# Nanobody substitutions against the FAS1 domain of Arabidopsis thaliana fasciclin-like arabinogalactan protein 16

Target sequence: NSNSVLVALLDSHYTELAELVEKALLLQTLEEAVGKHNITIFAPRNDALERNLDPLFKSFLLEPRNLKSLQSLLMFHILPKRITSPQWPSLSHHHRTLSNDHLHLTVDVNTLKVDSAEIIRPDDVIRPDGIIHGIERLL

Starting nanobody binder, numbered sequentially: QLQLVESGGGLVQAGGSMRLSCAASGSISPYFVGWHRQAPGKQRELVAAIFDETFNYDDSVKGRFTISRDNTKNTVYLQMNSLKVEDTAVYYCARLRFIRGGKNYWGQGTQVTVSS

Predicted complex (target, then binder):
């Protein structure tokens, strides 16, 4: 569906995340997720994925035998609900991700945060089935 | 801050088995963890690593060593089978960094000596 947040991700400036999602073979899984519920994607800026990852860790994640761990890491960046930046102050802090681990959504002196990462591009992509927020670093 | 304590090392004959433990002072489950070894006069080398539910091994130990994790005990293990004299080294457990410029956190090490 051309109006999906998933199509928007693939066409977005988050090229490093989009490439990882494709390498992780996650597109079908994410299509199924948006069919069941809306999603929120926390998208690290490209440098956080390309230049700032430790080479040993990146090499580990990209090994074909470790595909499930790459998938789990990427799904940790995705909530099974659509959250816009105006909703942040009224939300509970704990939110379950698609990896089943939890993230903390907080506000620190007018700065929106997910765990320790600052939201640097709130509401960057908005679609009926989901939303993308840009974040400063990998979760 | 996370502290790591290795145990289980000692003297073993070639062909034998040994299990190393790396006990963490806190939750270990979110981390990239490795077992490294350093033989005298050699550089410290990665032997096995685990993140989430998957793992890698150096080719020299593949099929003989198994890394695993017990999150309820905050402990990472290295099961070493079919030990060779060449496996003699100090073995270190490390919480490995995710990003450039981060720090690895090392335990104090445990000696493994394989006699022929």
């Amino acid at each position: 569906n051309s109006n999906s947040v998933l199509v928007a991700l693939l066409d977005s400036h988050y090229t490093e995340l989009a490439e990882l999602v494709e390498k992780a073979l996650l597109l079908q899984t994410l299509e199924e997720a948006v069919g069941k519920h809306n999603i929120t994607i926390f998208a690290p800026r490209n440098d956080a994925l390309e230049r700032n990852l430790d080479p040993l860790f990146k090499s580990f994640l990209l090994e074909p035998r470790n595909l499930k761990s790459l998938q789990s890491l990427l799904m940790f960046h995705i909530l099974p609900k659509r959250i816009t930046s105006p909703q942040w102050p009224s939300l509970s802090h704990h939110h379950r991700t698609l990896s089943n681990d939890h993230l903390h959504l907080t506000v620190d002196v007018n700065t929106l945060k997910v765990d320790s990462a600052e939201i640097i591009r709130p509401d960057d992509v908005i679609r009926p089935d989901g939303i993308i927020h840009g974040i400063e670093r990998l979760l | 801050q996370l502290q790591l304590v290795e145990s289980g090392g000692g003297l073993v004959q070639a062909g034998g088995s040994m299990r190393l433990s790396c006990a963490a002072s806190g939750s270990i489950s979110p981390y990239f963890v490795g077992w490294h070894r350093q033989a005298p006069g050699k550089q410290r080398e990665l032997v096995a690593a685990i993140f989430d539910e998957t793992f890698n091994y150096d080719d020299s130990v593949k099929g003989r060593f198994t890394i695993s994790r017990d999150n309820t005990k905050n402990t990472v293990y290295l099961q070493m089978n079919s030990l060779k004299v060449e496996d003699t080294a100090v073995y270190y457990c490390a919480r490995l960094r995710f990003i450039r410029g981060g720090k690895n956190y090392w335990g104090q090490g445990t000696q493994v000596t394989v006699s022929s």

All structures and effects described here come from computation, and none is measured in an experiment.

1. What do the substitutions A49→W and F51→M in the binder's CDR2 do? The candidate is a poorer predicted binder than the starting design, which remains the reference. W49 meets target F60 as alanine does, and M51 keeps the hydrophobic contacts of F51 but loses its backbone hydrogen bond to target S69. The binder shifts, and its F32 and L46 leave target L56, perhaps because the bulky tryptophan needs more room.

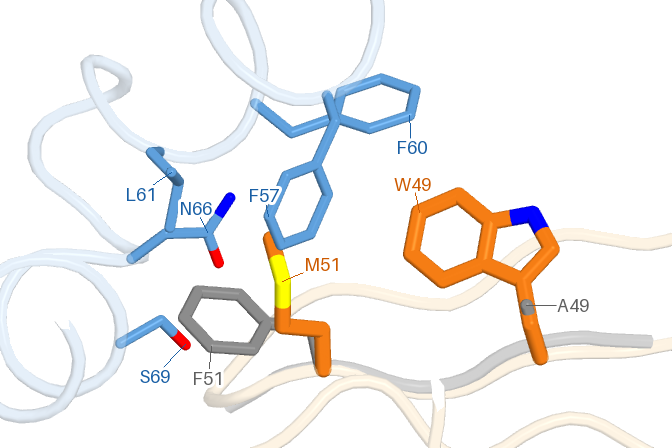
F51→M and A49→W near target F57, F60 and S69, with the old binder laid onto the new pose, old side chains gray, new ones orange and target residues blue. Each close-up shows one of several predicted models, with close polar atoms joined by dashes; some don't hold up in repeat predictions, and the text doesn't count them.

2. How does the binder fare with F51→W in CDR2 and F98→R in CDR3? It outperforms in silico and becomes the reference. The larger ring at 51 keeps target F57, F60 and L61 and also reaches L73. R98 preserves the contact with target F57 and the backbone pairing with target D54, adding a hydrogen bond to the backbone of target L139. Either substitution could account for the gain.

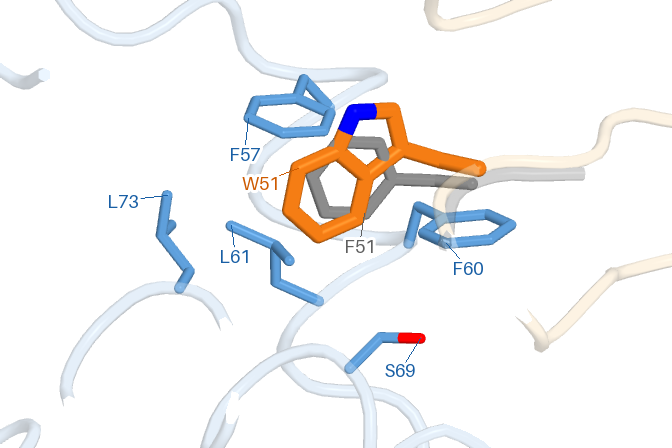
F51→W among target F57, F60, L61, S69 and L73.

3. What follows from W51→F with R98→I and I99→T in CDR3? The set is expected to hurt. Position 51 gives up target L73, isoleucine cannot supply arginine's hydrogen bond to target L139, and T99 only grazes target N52, against which I99 rests. Any of these losses may contribute.

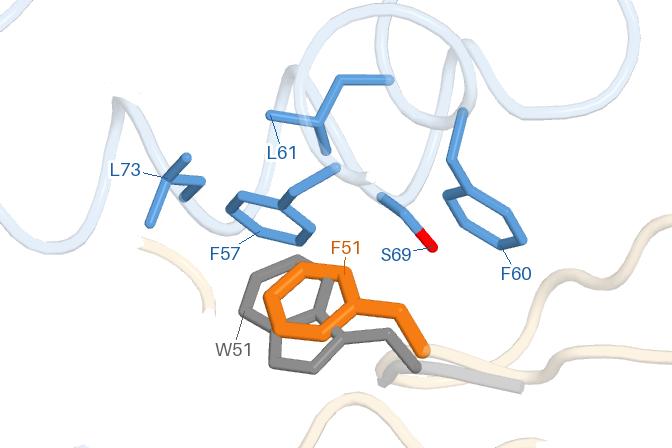
W51→F beside target F57, F60, L61 and L73.

4. What if R98→I comes with P30→R in CDR1? The pair is predicted to be neutral, so the reference stands. Proline has no lasting contact, whereas R30 lies against target F76 and forms a salt bridge with target D101. This may offset the lost bond from position 98 to target L139.

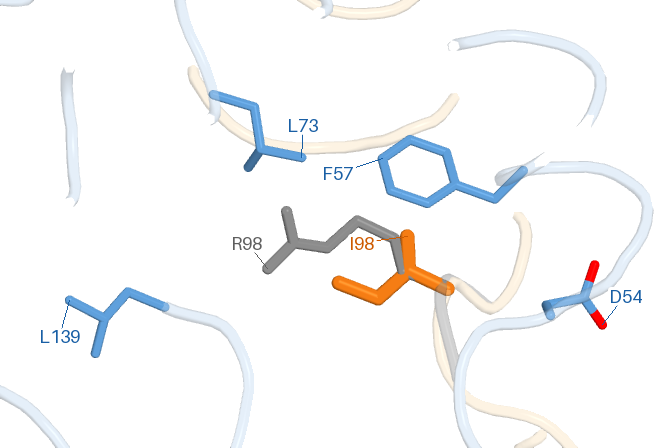
R98→I with target D54, F57 and L139.

5. How do D52→Y and T54→G in CDR2 combine with R98→I? They make a much poorer predicted binder. Y52 leaves target S69 for S72 and D101, while glycine removes the hydroxyl that bonds to target N66 and S69. Binder W51 also loses target F57, suggesting that CDR2 sits less well despite its new polar contacts.

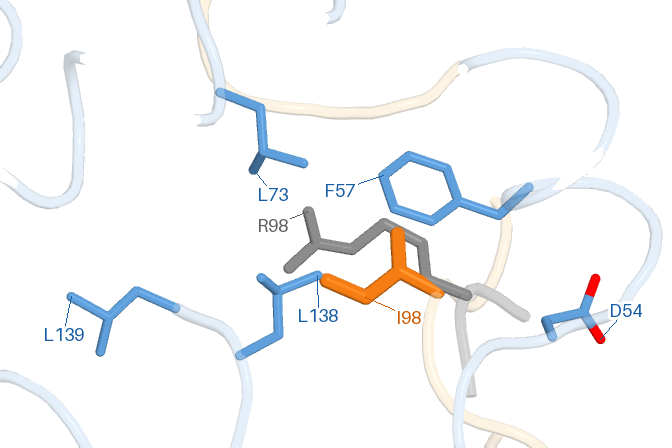
R98→I near target D54, F57, L138 and L139.

6. What is the effect of L96→V, R97→H and R98→V in CDR3? They are predicted to be strongly deleterious. Histidine, shorter than arginine and mostly uncharged, loses the salt bridge to target D54. V98 retains its backbone pairing with that aspartate but no longer reaches target L139. Backbone bonds from CDR2 to target N66 and S69 disappear too, so the damage may extend beyond CDR3.

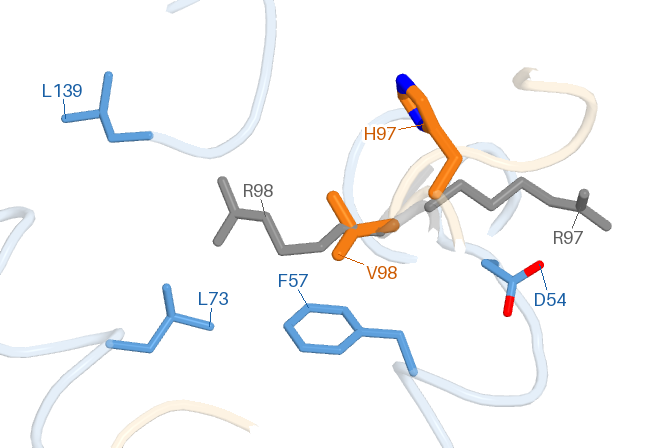
R98→V and R97→H with target D54, F57 and L139.

7. What do D52→Y and R98→I do when binder T54 is kept? The candidate underperforms badly in silico. Y52 bonds to target D101 in place of S69, I98 lacks the bond to target L139, and binder T54 and F55 lose hydrogen bonds to target N66. Since R98→I also appears in a neutral candidate, tyrosine is the likelier cause in this background, though it is not isolated.

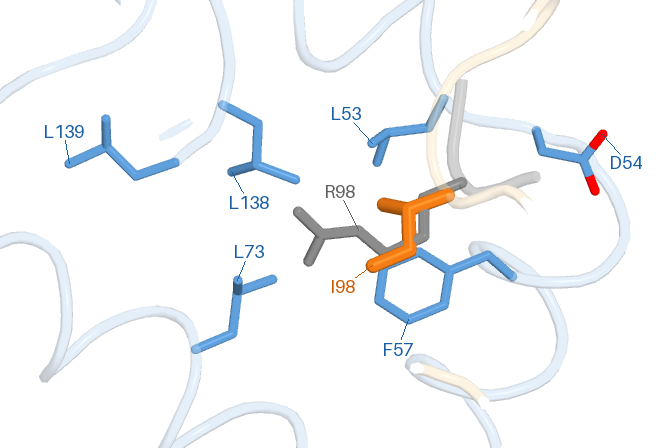
R98→I beside target L53, D54, F57 and L139.

8. What comes of F32→L in CDR1, N56→F in CDR2 and I99→G in CDR3? They are expected to hurt greatly. The binder docks differently, with L32 keeping target F57 but losing L56 and F60. F56 cannot make asparagine's hydrogen bonds to target R65 and N66, and settles among target F57, F60, S69 and L73. G99 gains a backbone bond to target N52, apparently too little to compensate.

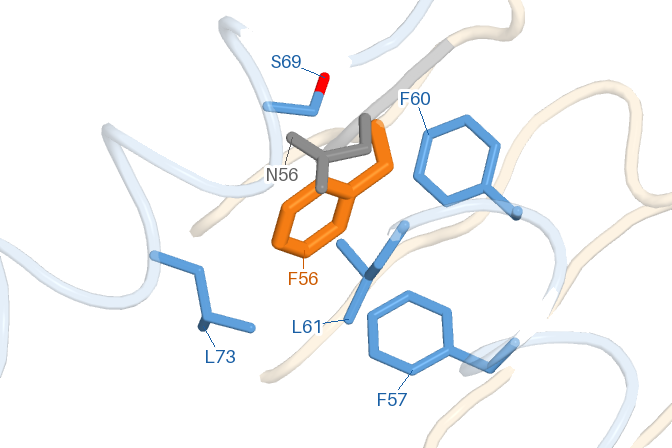
N56→F near target F57, F60, S69 and L73, with the old binder laid onto the new pose.

9. Where do D52→N, T54→H and R98→M leave the design? It is a far poorer predicted binder. Neither N52 nor H54 reproduces the former hydrogen bonds to target S69, and positions 54 and 56 both stop bonding to target N66. M98 keeps target D54 and F57 but drops L139. The dismantled polar network of CDR2 is a plausible cause.

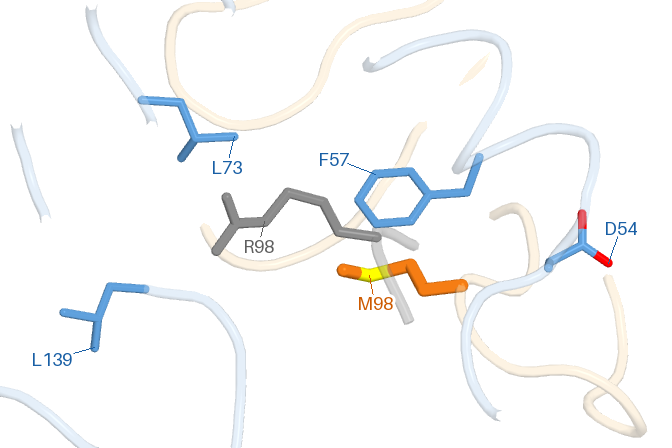
R98→M with target D54, F57 and L139.

10. How does P30→R perform alongside W51→F and F55→T in CDR2? The combination is predicted to be beneficial and becomes the reference. R30 adds contacts with target F76 and D101 and a salt bridge to target D115. Here F51 still reaches target L73, so the smaller ring may cost little. T55 loses a backbone bond to target N66, while binder T54 gains one to target S69. No single substitution can take the credit.

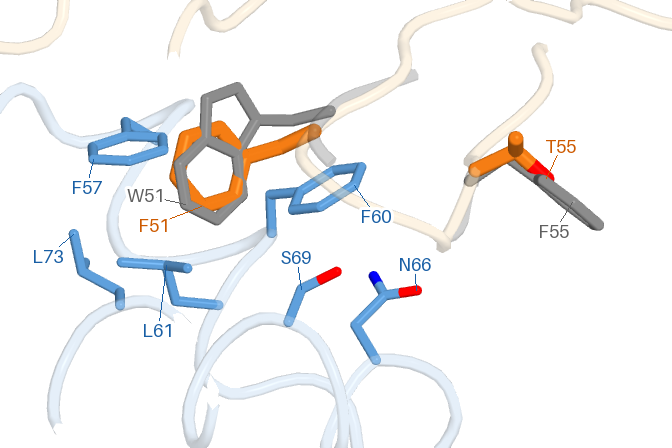
W51→F and F55→T near target F57, F60, N66, S69 and L73.

11. What happens with F51→H, E53→N and N56→Y, all in CDR2? The candidate underperforms by a wide margin in silico. Histidine adds a hydrogen bond to target S69 but loses L61 and L73, which presumably prefer a nonpolar ring. Y56 keeps target F60 without the bonds to target R65 and N66. Position 53 has little contact either way.

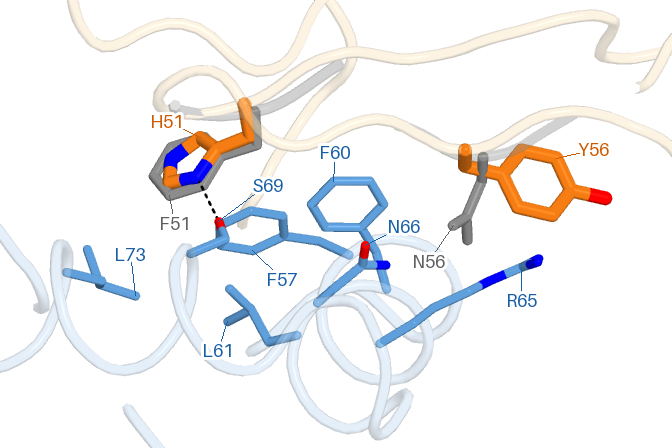
F51→H and N56→Y among target F57, F60, R65, N66 and S69.

12. What do R30→Y, T54→N and R97→T bring? Together they are expected to hurt substantially. Y30 stays on target F76 and hydrogen-bonds to target S99 and D101, while N54 keeps bonding to target S69 but not N66. Removing the arginines erases the salt bridges to target D115 and D54, and the new hydrogen bonds seem not to repay the combined losses.

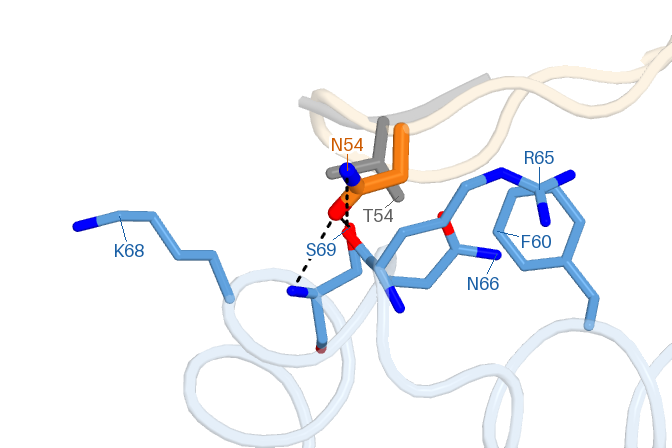
T54→N beside target F60, R65, N66 and S69.

13. How does R30→Y fare with A49→L and N56→K? The set is predicted to be highly deleterious. Y30 spreads onto target S72 and L73, though without the salt bridge. L49 and K56 both lose steady contact, giving up target F60 and the bonds to target R65 and N66. Lysine may be poorly suited to a site near the positive charge of target R65.

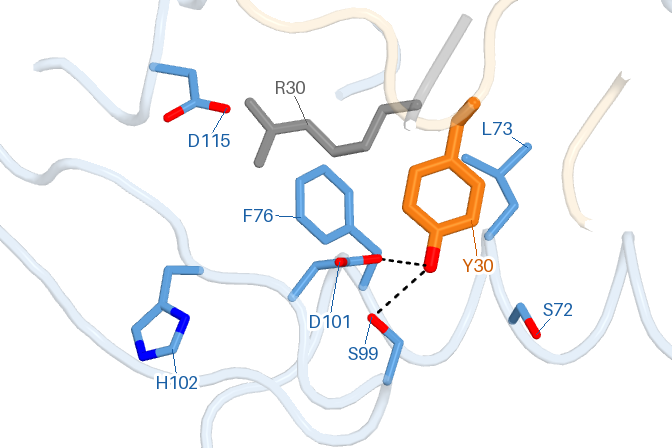
R30→Y with target S72, L73, F76, S99, D101 and D115.

14. What results from D52→Y with I99→T and G101→D in CDR3? This is a slightly better predicted binder, and it becomes the reference. Y52 lies along target S69, S72 and L73, and binder E53 takes over the hydrogen bond to target S72. Binder T99 and D101 make little or no contact. Unlike in candidates 5 and 7, tyrosine does not bond to target D101, so its fit may depend on its neighbours, now R30 and F51.

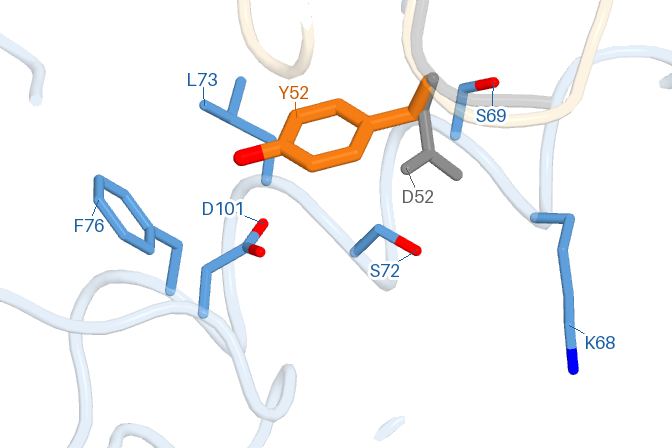
D52→Y near target S69, S72, L73 and D101.

15. How does the design respond to T54→Q, N56→F and R97→E? It underperforms severely in silico. Q54 loses threonine's bonds to target S69, and F56 cannot hydrogen-bond to target N66. E97 loses the salt bridge to target D54, whose like charge probably pushes it away.

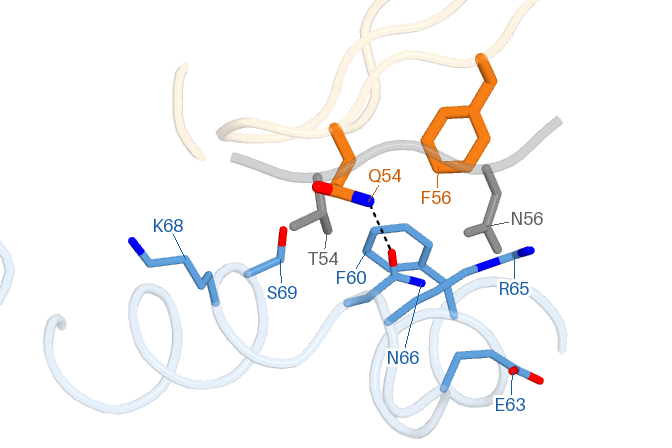
T54→Q and N56→F with target F60, N66 and S69.

16. What do R30→G, F51→Y and T99→G do? They yield a much poorer predicted binder. G30 abandons target F76 and D101, and Y51 loses target L73 and the backbone bond to target S69. The binder moves, and G99 finds backbone bonds to target N52 and R137. Tyrosine's hydroxyl may be hard to accommodate in the hydrophobic patch.

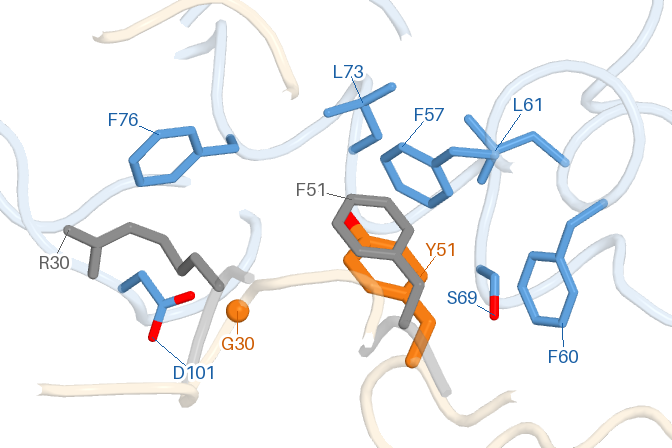
F51→Y and R30→G near target F57, F60, L73, F76 and D101, with the old binder laid onto the new pose.

17. What is the outcome of A49→F with T99→K? The pair is expected to hurt considerably. F49 meets target R65, and binder F32 and L46 come off target L56, as with the other large residues at 49. K99 brings its positive charge close to target R137. Both crowding and repulsion are plausible.

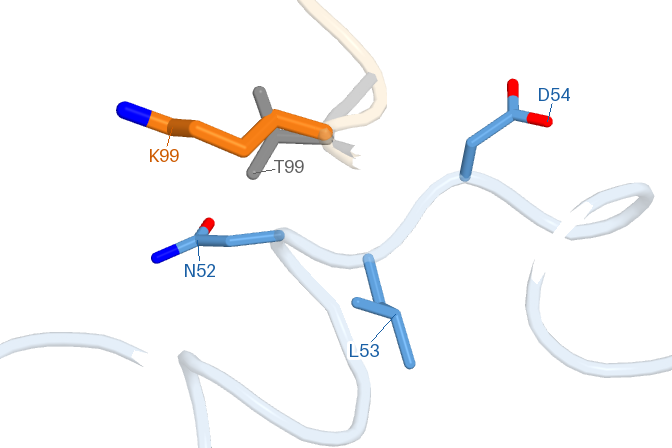
T99→K beside target N52, L53 and D54.

18. How do R30→G, L96→D and R97→G affect the design? They are predicted to be neutral and are not carried forward. The glycines lose target F76, D101 and the salt bridge to target D54. Binder D96 now meets target F57, while R98 leaves target D54 and F57 and gains L138. The contacts do not explain why so much loss is tolerated.

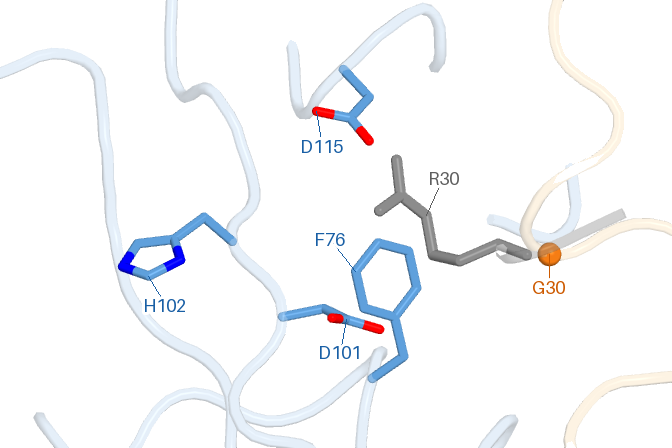
R30→G with target F76, D101, H102 and D115.

19. What happens with F51→V and T54→V? The candidate underperforms in silico. V51 keeps target F57 and F60 but falls short of L61 and L73. V54 has threonine's shape without its hydroxyl, and the hydrogen bonds to target N66 and S69 vanish. Both losses probably matter.

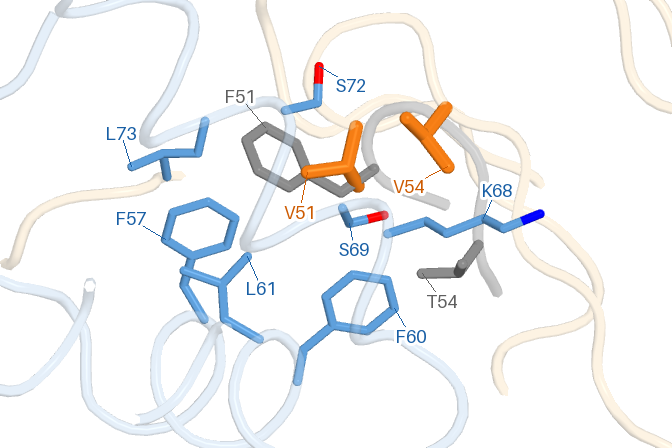
F51→V and T54→V among target F57, F60, L61, S69 and L73.

Candidate 14 is the best overall, a far better predicted binder than the start, with a confidently modelled interface. It carries P30→R, D52→Y, F55→T, F98→R, I99→T and G101→D.

Its sequence is: QLQLVESGGGLVQAGGSMRLSCAASGSISRYFVGWHRQAPGKQRELVAAIFYETTNYDDSVKGRFTISRDNTKNTVYLQMNSLKVEDTAVYYCARLRRTRDGKNYWGQGTQVTVSS

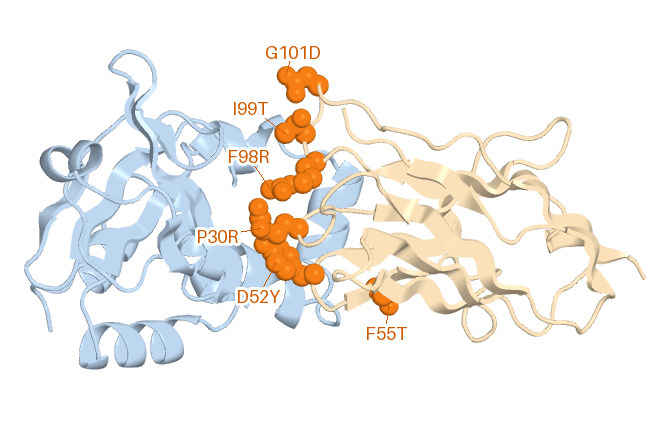
The whole final complex, with the target pale blue, the binder pale orange and side chains that differ from the start as orange spheres.

The predictions favor a nonpolar aromatic ring, phenylalanine or tryptophan, at binder position 51, against the helical patch of target F57, F60, L61 and L73. Binder F32 and framework L46 extend the hydrophobic contact to target L56. Beside this patch, they favor the small polar side chains of binder T54 and N56, which between them hydrogen-bond to target N66 and S69. Tyrosine at 52 appears to suit only when it lies along the target helix.

At the edges, the favored binder has R30 against target F76 and D101, R97 paired with target D54, R98 reaching the backbone of target L139, and R100 bonding to the backbone of target R51 and N52. R30 and R97 seem dispensable in at least one combination. The predictions disfavor bulk at binder position 49, smaller or more polar residues at 51, replacement of T54 or N56, and lysine at 99 near target R137, although each of these lessons comes from substitutions made in groups.